The target is a carrier domain-containing protein from Pseudomonadota.

Target sequence: MSTQGLEVIYTAIDELNAQSDDAPIAKDPDTRLFGADGGIDSLALVNLVVALEQNIEDTLGKTVVLVHEDVMAMENNPFNTVATLAEYLNGVLAEA

Starting minibinder sequence: SLAGLEAELSALKSPKMFLKAILVFIIVTYAELKRLLRRARKAGDDDSVKDTQKGIKDVKKIKKADDKVSKKENKKLDKEIAKVEEEIANN

Modelled complex:
Amino acid sequence: MSTQGLEVIYTAIDELNAQSDDAPIAKDPDTRLFGADGGIDSLALVNLVVALEQNIEDTLGKTVVLVHEDVMAMENNPFNTVATLAEYLNGVLAEA
Amino acid sequence: SLAGLEAELSALKSPKMFLKAILVFIIVTYAELKRLLRRARKAGDDDSVKDTQKGIKDVKKIKKADDKVSKKENKKLDKEIAKVEEEIANN
């Protein structure tokens, strides 16, 4: 169960790394994404997450919004690492 | 006193929360523009594609300007927070 979200994220990372001149995002659960220290560029994070949303819609027929004001404003939001994002995604997918 | 130091630490968090709120607004705006661009392209709406691309360019400029200001302000605040936290740990 916990690897389903990781696989979807890794597919999106592969797509973005292939399209981008930016430093590649490492495919590792501990990869830091959002945050002042050690995270990737915030707009690169958005590109990743919107790609996730699109891939979920394309493959599962589900419209999801993973990036929105309420979740981003949380003190302990899910975008800290690939692992926390995967757990968030697993929860969103289970509800659908 | 410990209570005084914790109050000082709490006061330093308010500017940091404001800086995060600005970043969150930029992030959410950029995400909406990316979603709009995709929908406009699928619909073949060239005027919407152009408008959305301009909005994306504008948000990237705003993000770049915010990064410069936020990096400077966060570095200053982090130094002050670290100083207070060290005083708490020593007493």

All structures and effects are computed rather than measured, with each effect resting on a model's assessment of the predicted interface.

The first mutant introduces L23M and R35I into helix 1 of the starting binder, which is the initial reference. Leu23 rests on target Phe34, while Arg35 forms a salt bridge with target Glu53 and a hydrogen bond to the Val67 backbone. The pair is predicted to reduce affinity greatly. Met23 still reaches Phe34, but Ile35 only grazes Glu53, and binder Lys63 loses its salt bridge to target Asp41. The missing charge pairs are a plausible cause.

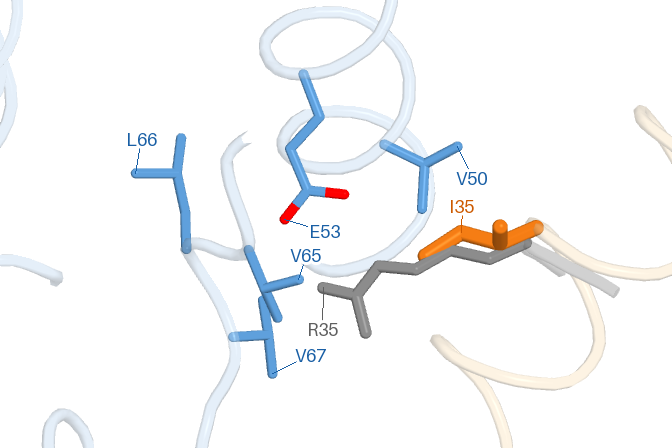
R35I is shown near target Glu53 and Val67, with the old side chain gray, the new one orange and target residues blue. Dashes in these pictures mark polar contacts in a single prediction; only those that persist from model to model count as bonds in the text.

The next mutant combines I27M, Y30A, K34N and R35Y. Ile27 lies against target Phe34, Ser42, Val46 and Met72, and Tyr30 against Leu43 and Val46. Binder Tyr30 and Lys34 both hydrogen-bond to target Asn47, and Arg35 pairs with Glu53. This is expected to be a far poorer binder than the reference. It cannot be placed reliably on the target, so contacts offer no explanation.

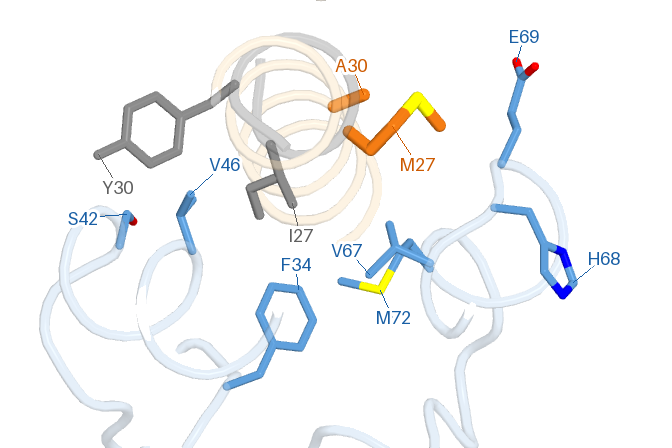
I27M and Y30A are shown with target Phe34, Ser42, Val46 and Met72.

L23E puts a carboxylate in place of the leucine that touches target Phe34. As modelled, it leaves complex formation about unaffected, and it is not retained. Glu23 keeps the contact, which suggests that its methylene groups suffice here.

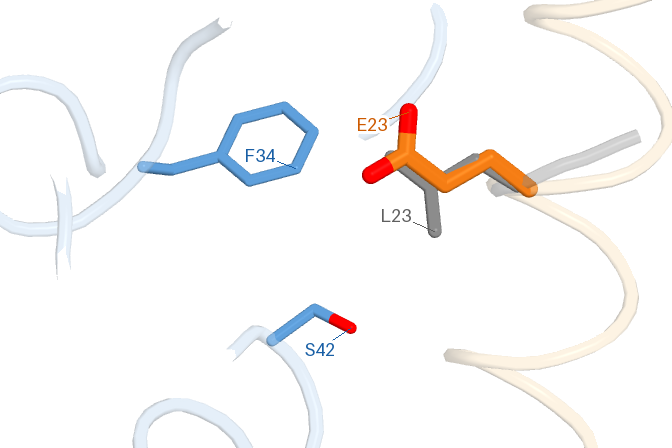
L23E is shown beside target Phe34 and Ser42.

I27F enlarges the residue facing target Phe34, Ser42, Val46 and Met72, and the accompanying R38S shortens an arginine that hydrogen-bonds to target Gln54. Together they are predicted to impair binding severely. The modelled complex is too uncertain to show which mutation is responsible.

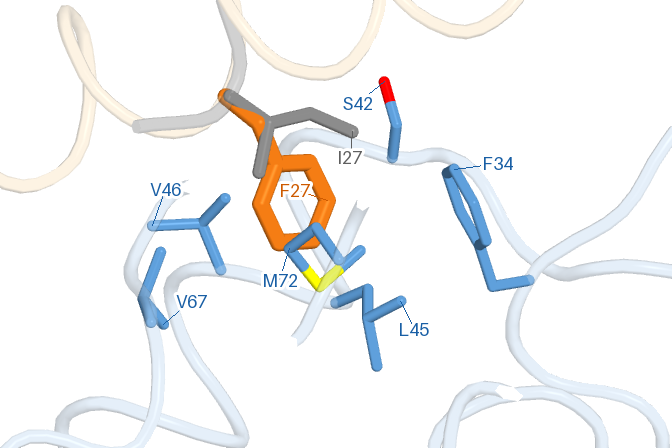
I27F is shown among target Phe34, Leu45, Val46 and Met72.

V24I, Y30F, K34H and K60R are tested together. Val24 contacts target Glu69 and Met72, Tyr30 and Lys34 hydrogen-bond to target Asn47, and Lys60 in helix 2 just brushes target Leu43. In the modelled complex, the combination reduces affinity. Ile24 additionally reaches target Phe34 and Ala73, and Arg60 settles on Leu43, but both bonds to Asn47 disappear, as do those from binder Lys20 and Arg38. The added packing apparently fails to repay the lost hydrogen bonds.

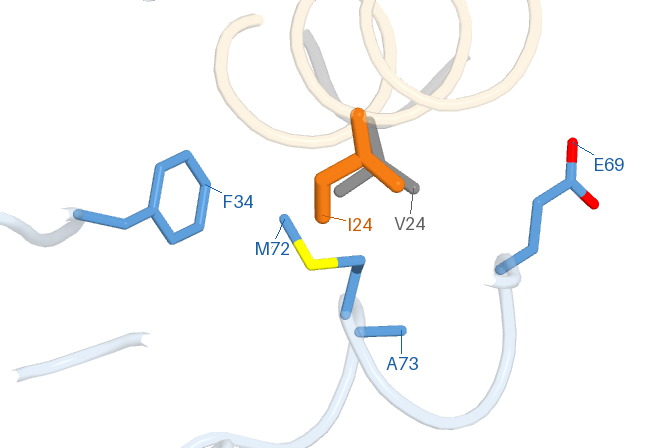
V24I is shown with target Phe34, Glu69, Met72 and Ala73.

A31Y places a large aromatic side chain in helix 1, where alanine touches only target Val67. The mutant is predicted to be a better binder than the reference and replaces it. Tyr31 spreads across target Val46, Val50, Val65 and Val67, and hydrogen-bonds to Glu53 and the Leu66 backbone. Its ring appears to fill a valine-lined space that alanine leaves open, while its hydroxyl finds polar partners.

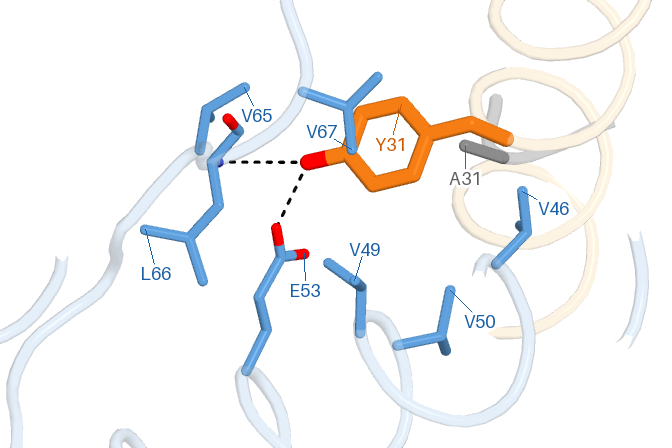
A31Y is shown among target Val46, Val50, Glu53, Val65, Leu66 and Val67.

M17Q changes a helix 1 residue with no persistent target contact. It is expected to have little effect on complex formation, and the reference stands. Gln17 also stays clear of the target, consistent with a position outside the interface.

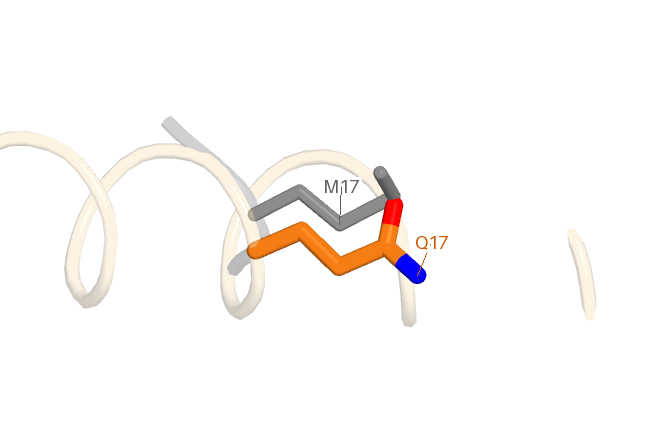
M17Q is shown with no target residue near enough to draw.

Another mutant carries K20Q, I27F, Y30W and R38Y. Lys20 hydrogen-bonds to the target backbone at Ala73 and Met74, Ile27 touches target Phe34, Ser42 and Met72, Tyr30 bonds to target Asn47, and Arg38 engages target Gln54 and Glu57. The set is computed to weaken binding greatly. Those polar links vanish, and although Phe27 reaches target Leu45 and Val67, binder Tyr31 loses its hold on Val46, Val50 and Leu66. The larger rings may crowd the tyrosine out of position.

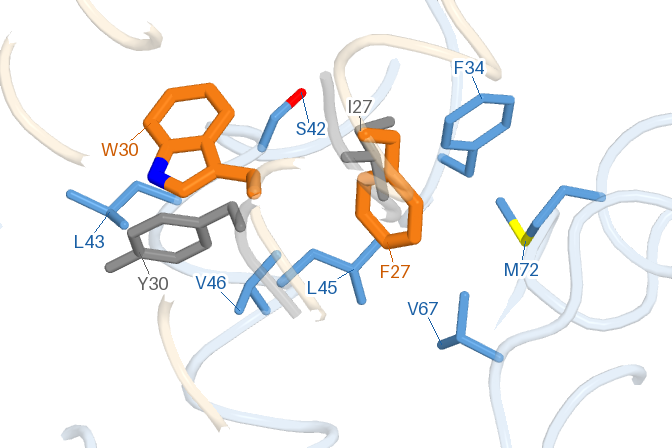
I27F and Y30W are shown with target Phe34, Leu43, Leu45, Val46 and Val67.

Y31R substitutes arginine for the tyrosine that spans the target valines and bonds to Glu53. The predicted result is a large loss of affinity. No dependable binding arrangement emerges, but a flexible, charged side chain is presumably ill suited to this mostly nonpolar site, even with Glu53 nearby.

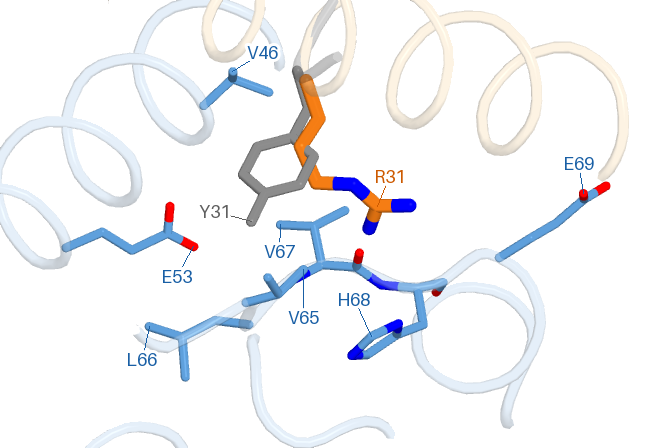
Y31R is overlaid on the reference pose, near target Val46, Glu53, Val65 and Val67.

K20L, V24I, Y31I and R38T come next. On the target, Lys20 holds the Ala73 and Met74 backbone, Val24 meets Glu69 and Met72, Tyr31 covers the valines, and Arg38 reaches Gln54 and Glu57. The mutant is expected to bind far more poorly than the reference. Its placement is unresolved, so removal of the Tyr31 ring and hydroxyl is only one candidate cause.

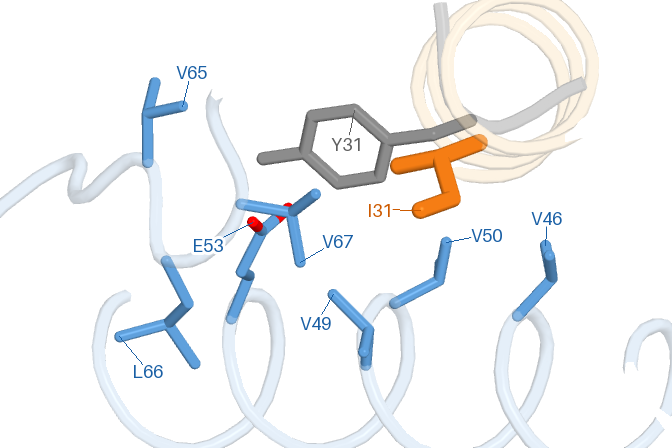
Y31I is shown with target Val46, Val50, Glu53 and Val67.

R35E reverses the charge of the binder residue paired with target Glu53. It is predicted to disfavor complex formation strongly. Glu35 sits close to Glu53, and binder Lys20, Val24 and Arg38 each lose some packing. Exchanging attraction for repulsion is the probable reason, in line with the earlier R35I-containing mutant, which also lacks this salt bridge.

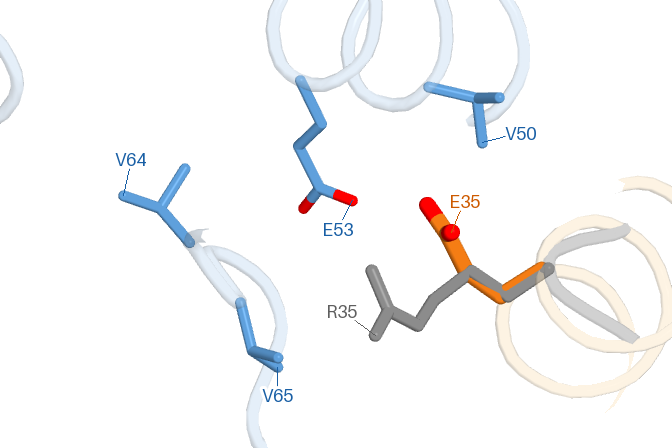
R35E is shown near target Val50, Glu53, Val64 and Val65.

I27L reshapes the side chain against target Phe34, Ser42 and Met72, while R38Y replaces the arginine linked to target Gln54 and Glu57. The pair is predicted to improve binding, and both join A31Y in the reference. Leu27 contacts Phe34, Ser42 and Val46, Tyr38 lies on Gln54, and binder Lys63 gains a hydrogen bond to Ser42. Leucine may fit better beside Tyr31, although neither mutation is tested alone.

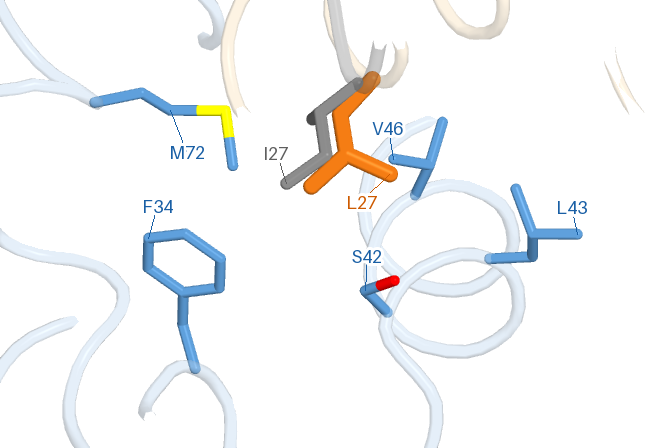
I27L is shown with target Phe34, Ser42, Val46 and Met72.

L23M, F25M, K34E and K63E span both binder helices. Leu23 touches target Phe34, Phe25 skims target Glu69, and Lys34 and Lys63 hydrogen-bond to target Asn47 and Ser42, respectively. The combination is computed to lower affinity. The methionines behave much like their predecessors, whereas Glu34 and Glu63 rest on target Val50 and Leu43 without those hydrogen bonds. Binder Leu27 also parts from Phe34. The lost bonds and the extra negative charge facing an acidic target may both contribute.

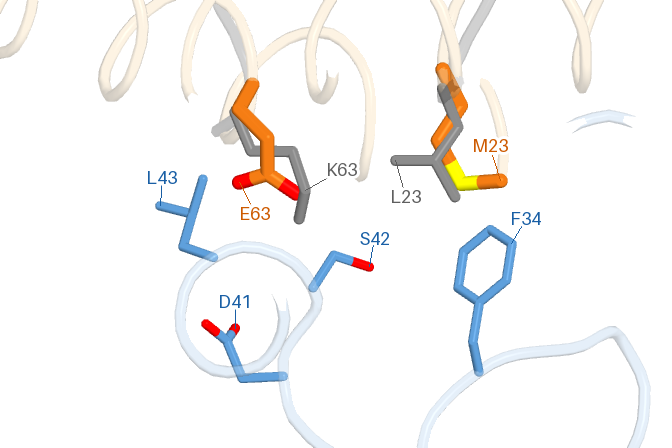
K63E and L23M are shown with target Phe34, Asp41, Ser42 and Leu43.

A3P, S14A, M17Q and F25K all fall in helix 1. Of the original residues, only Phe25 approaches the target, with a marginal contact to Glu69. This mutant is predicted to bind better than the reference, and all four mutations are carried forward. Lys25 forms a salt bridge with Glu69, while the other three remain off the interface. Binder Val24 also gains contact with target Ala73, and Arg35 bonds to the target Val64 backbone. The new charge pair is the most direct explanation, though its contribution is not isolated.

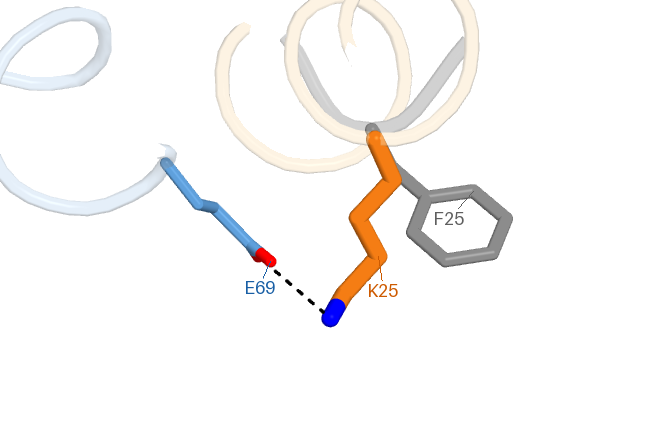
F25K is shown beside target Glu69.

I22P introduces proline at a helix 1 position with no lasting target contact. It is expected to disfavor complex formation. Pro22 makes no steady contact either, but nearby binder Lys20 loses its packing against target Ala73. Proline lacks a backbone amide hydrogen and may distort this stretch of the binding helix.

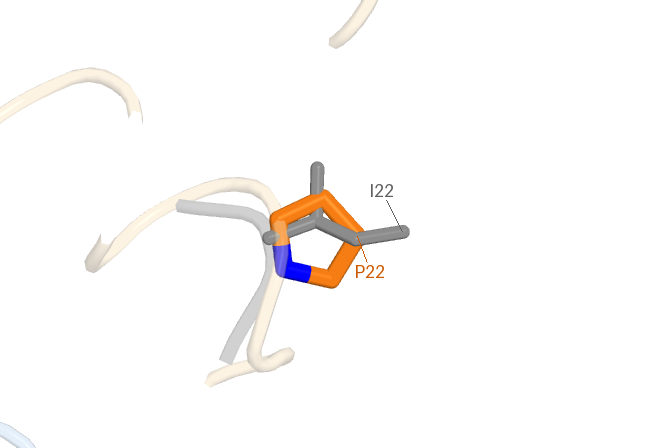
I22P is shown without target residues, as none lies close by.

Y31A restores the starting alanine in place of the tyrosine that contacts the target valines, Glu53 and Leu66. It is predicted to impair binding. Ala31 touches only Val67, and binder Arg35 shifts its backbone hydrogen bond from target Val64 to Val67. The reversion supports the view that filling this space still matters in the updated reference.

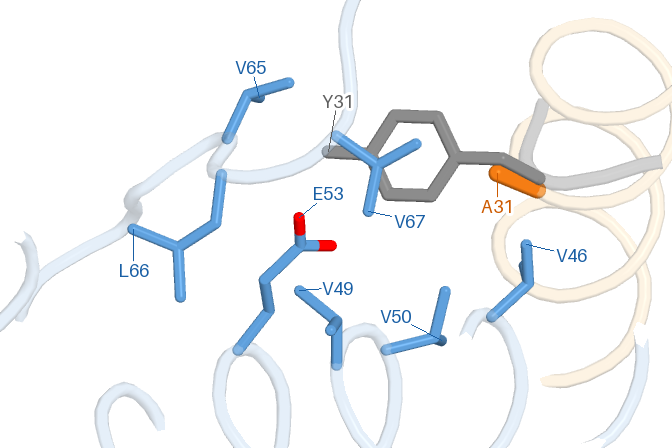
Y31A is shown among target Val46, Val50, Glu53, Val65 and Val67.

Y31E exchanges the same tyrosine, with its valine contacts and hydrogen bonds, for an acidic residue. The change is computed to reduce affinity. Glu31 reaches target Val46 and Val67 but lies near the like charge of Glu53, which loses its salt bridge to binder Arg35. Taken with the alanine and arginine mutants, this suggests that the site prefers a large, uncharged side chain.

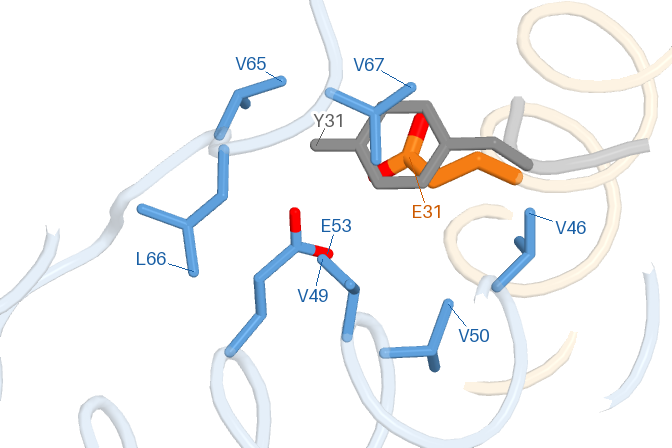
Y31E is shown with target Val46, Glu53 and Val67.

A14D, K25F, L27I and R35E are combined next. Ala14 is off the interface, Lys25 and Arg35 pair with target Glu69 and Glu53, and Leu27 sits against target Phe34, Ser42, Val46 and Met72. The result is expected to be a much poorer binder than the reference. It docks differently, with Ile27 on target Val46, Asn47 and Val50, Phe25 out of steady contact, and Glu35 near Glu69. Losing both salt bridges may allow the helix to shift.

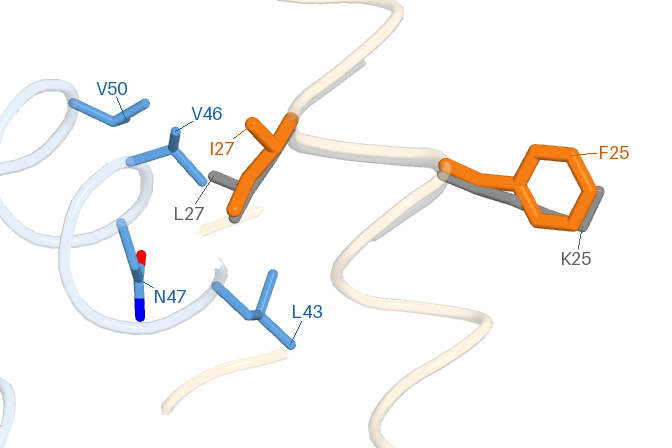
L27I and K25F are shown with the reference binder overlaid on the new pose, near target Leu43, Val46, Asn47 and Val50.

A further mutant contains K20L, L27Q, Y38Q and K63W. Lys20, Tyr38 and Lys63 hydrogen-bond to the target's Met74 backbone, Asp58 and Ser42, respectively, and Leu27 occupies the patch around target Phe34 and Met72. These mutations are predicted to impair binding substantially. Gln27 bonds to the Ser42 backbone but leaves Met72, Trp63 covers target Asp41, Ser42 and Leu43, Leu20 keeps only Phe34, and Gln38 scarcely reaches the target. The new contacts seem unable to replace the original hydrogen bonds and nonpolar fit.

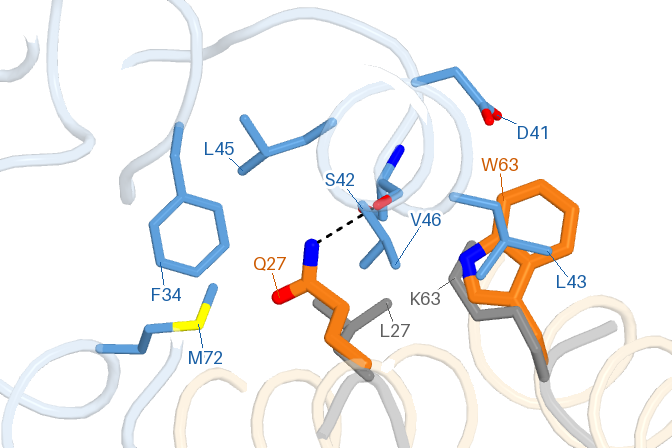
L27Q and K63W are shown with target Phe34, Asp41, Ser42, Leu43 and Val46.

The best design overall carries A3P, S14A, M17Q, F25K, I27L, A31Y and R38Y. It is predicted to bind far better than the starting design, and its interface is modelled with confidence.

Final sequence: SLPGLEAELSALKAPKQFLKAILVKILVTYYELKRLLYRARKAGDDDSVKDTQKGIKDVKKIKKADDKVSKKENKKLDKEIAKVEEEIANN

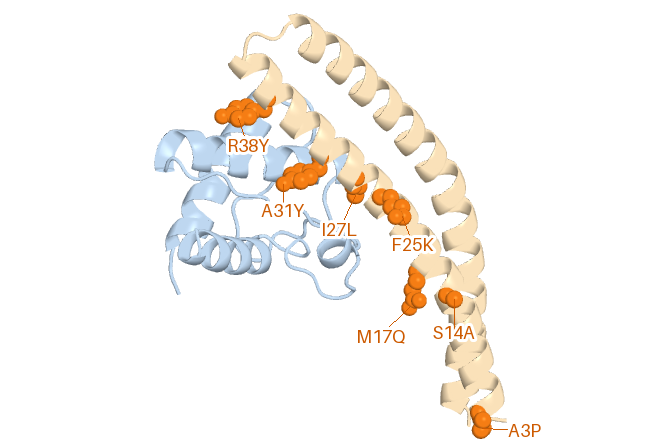
The final complex is shown with the target pale blue, the binder pale orange and side chains that differ from the start as orange spheres.

For this target, the predictions favor a helix with a nonpolar center and polar contacts around it. The best-supported feature is binder Tyr31, whose ring covers target Val46, Val50, Val65 and Val67 while its hydroxyl can bond to Glu53 and the Leu66 backbone. Beside it, a medium aliphatic residue such as Leu27 suits target Phe34, Val46 and Met72, with binder Val24 extending the packing. Positive charge is favored at binder position 35, opposite target Glu53, and probably at position 25, opposite Glu69.

Evidence from combined mutations also supports hydrogen-bonding side chains at the edges: binder Lys20, Tyr30, Tyr38 and Lys63, facing target Met74, Asn47, Asp58 and Ser42, respectively. Binder positions 17 and 23 tolerate the single changes tested. The predictions disfavor acidic residues near target Glu53, small or charged residues at binder position 31, and proline within the contacting stretch of the helix. Phenylalanine at binder position 27 also merits caution, although it appears only alongside other mutations.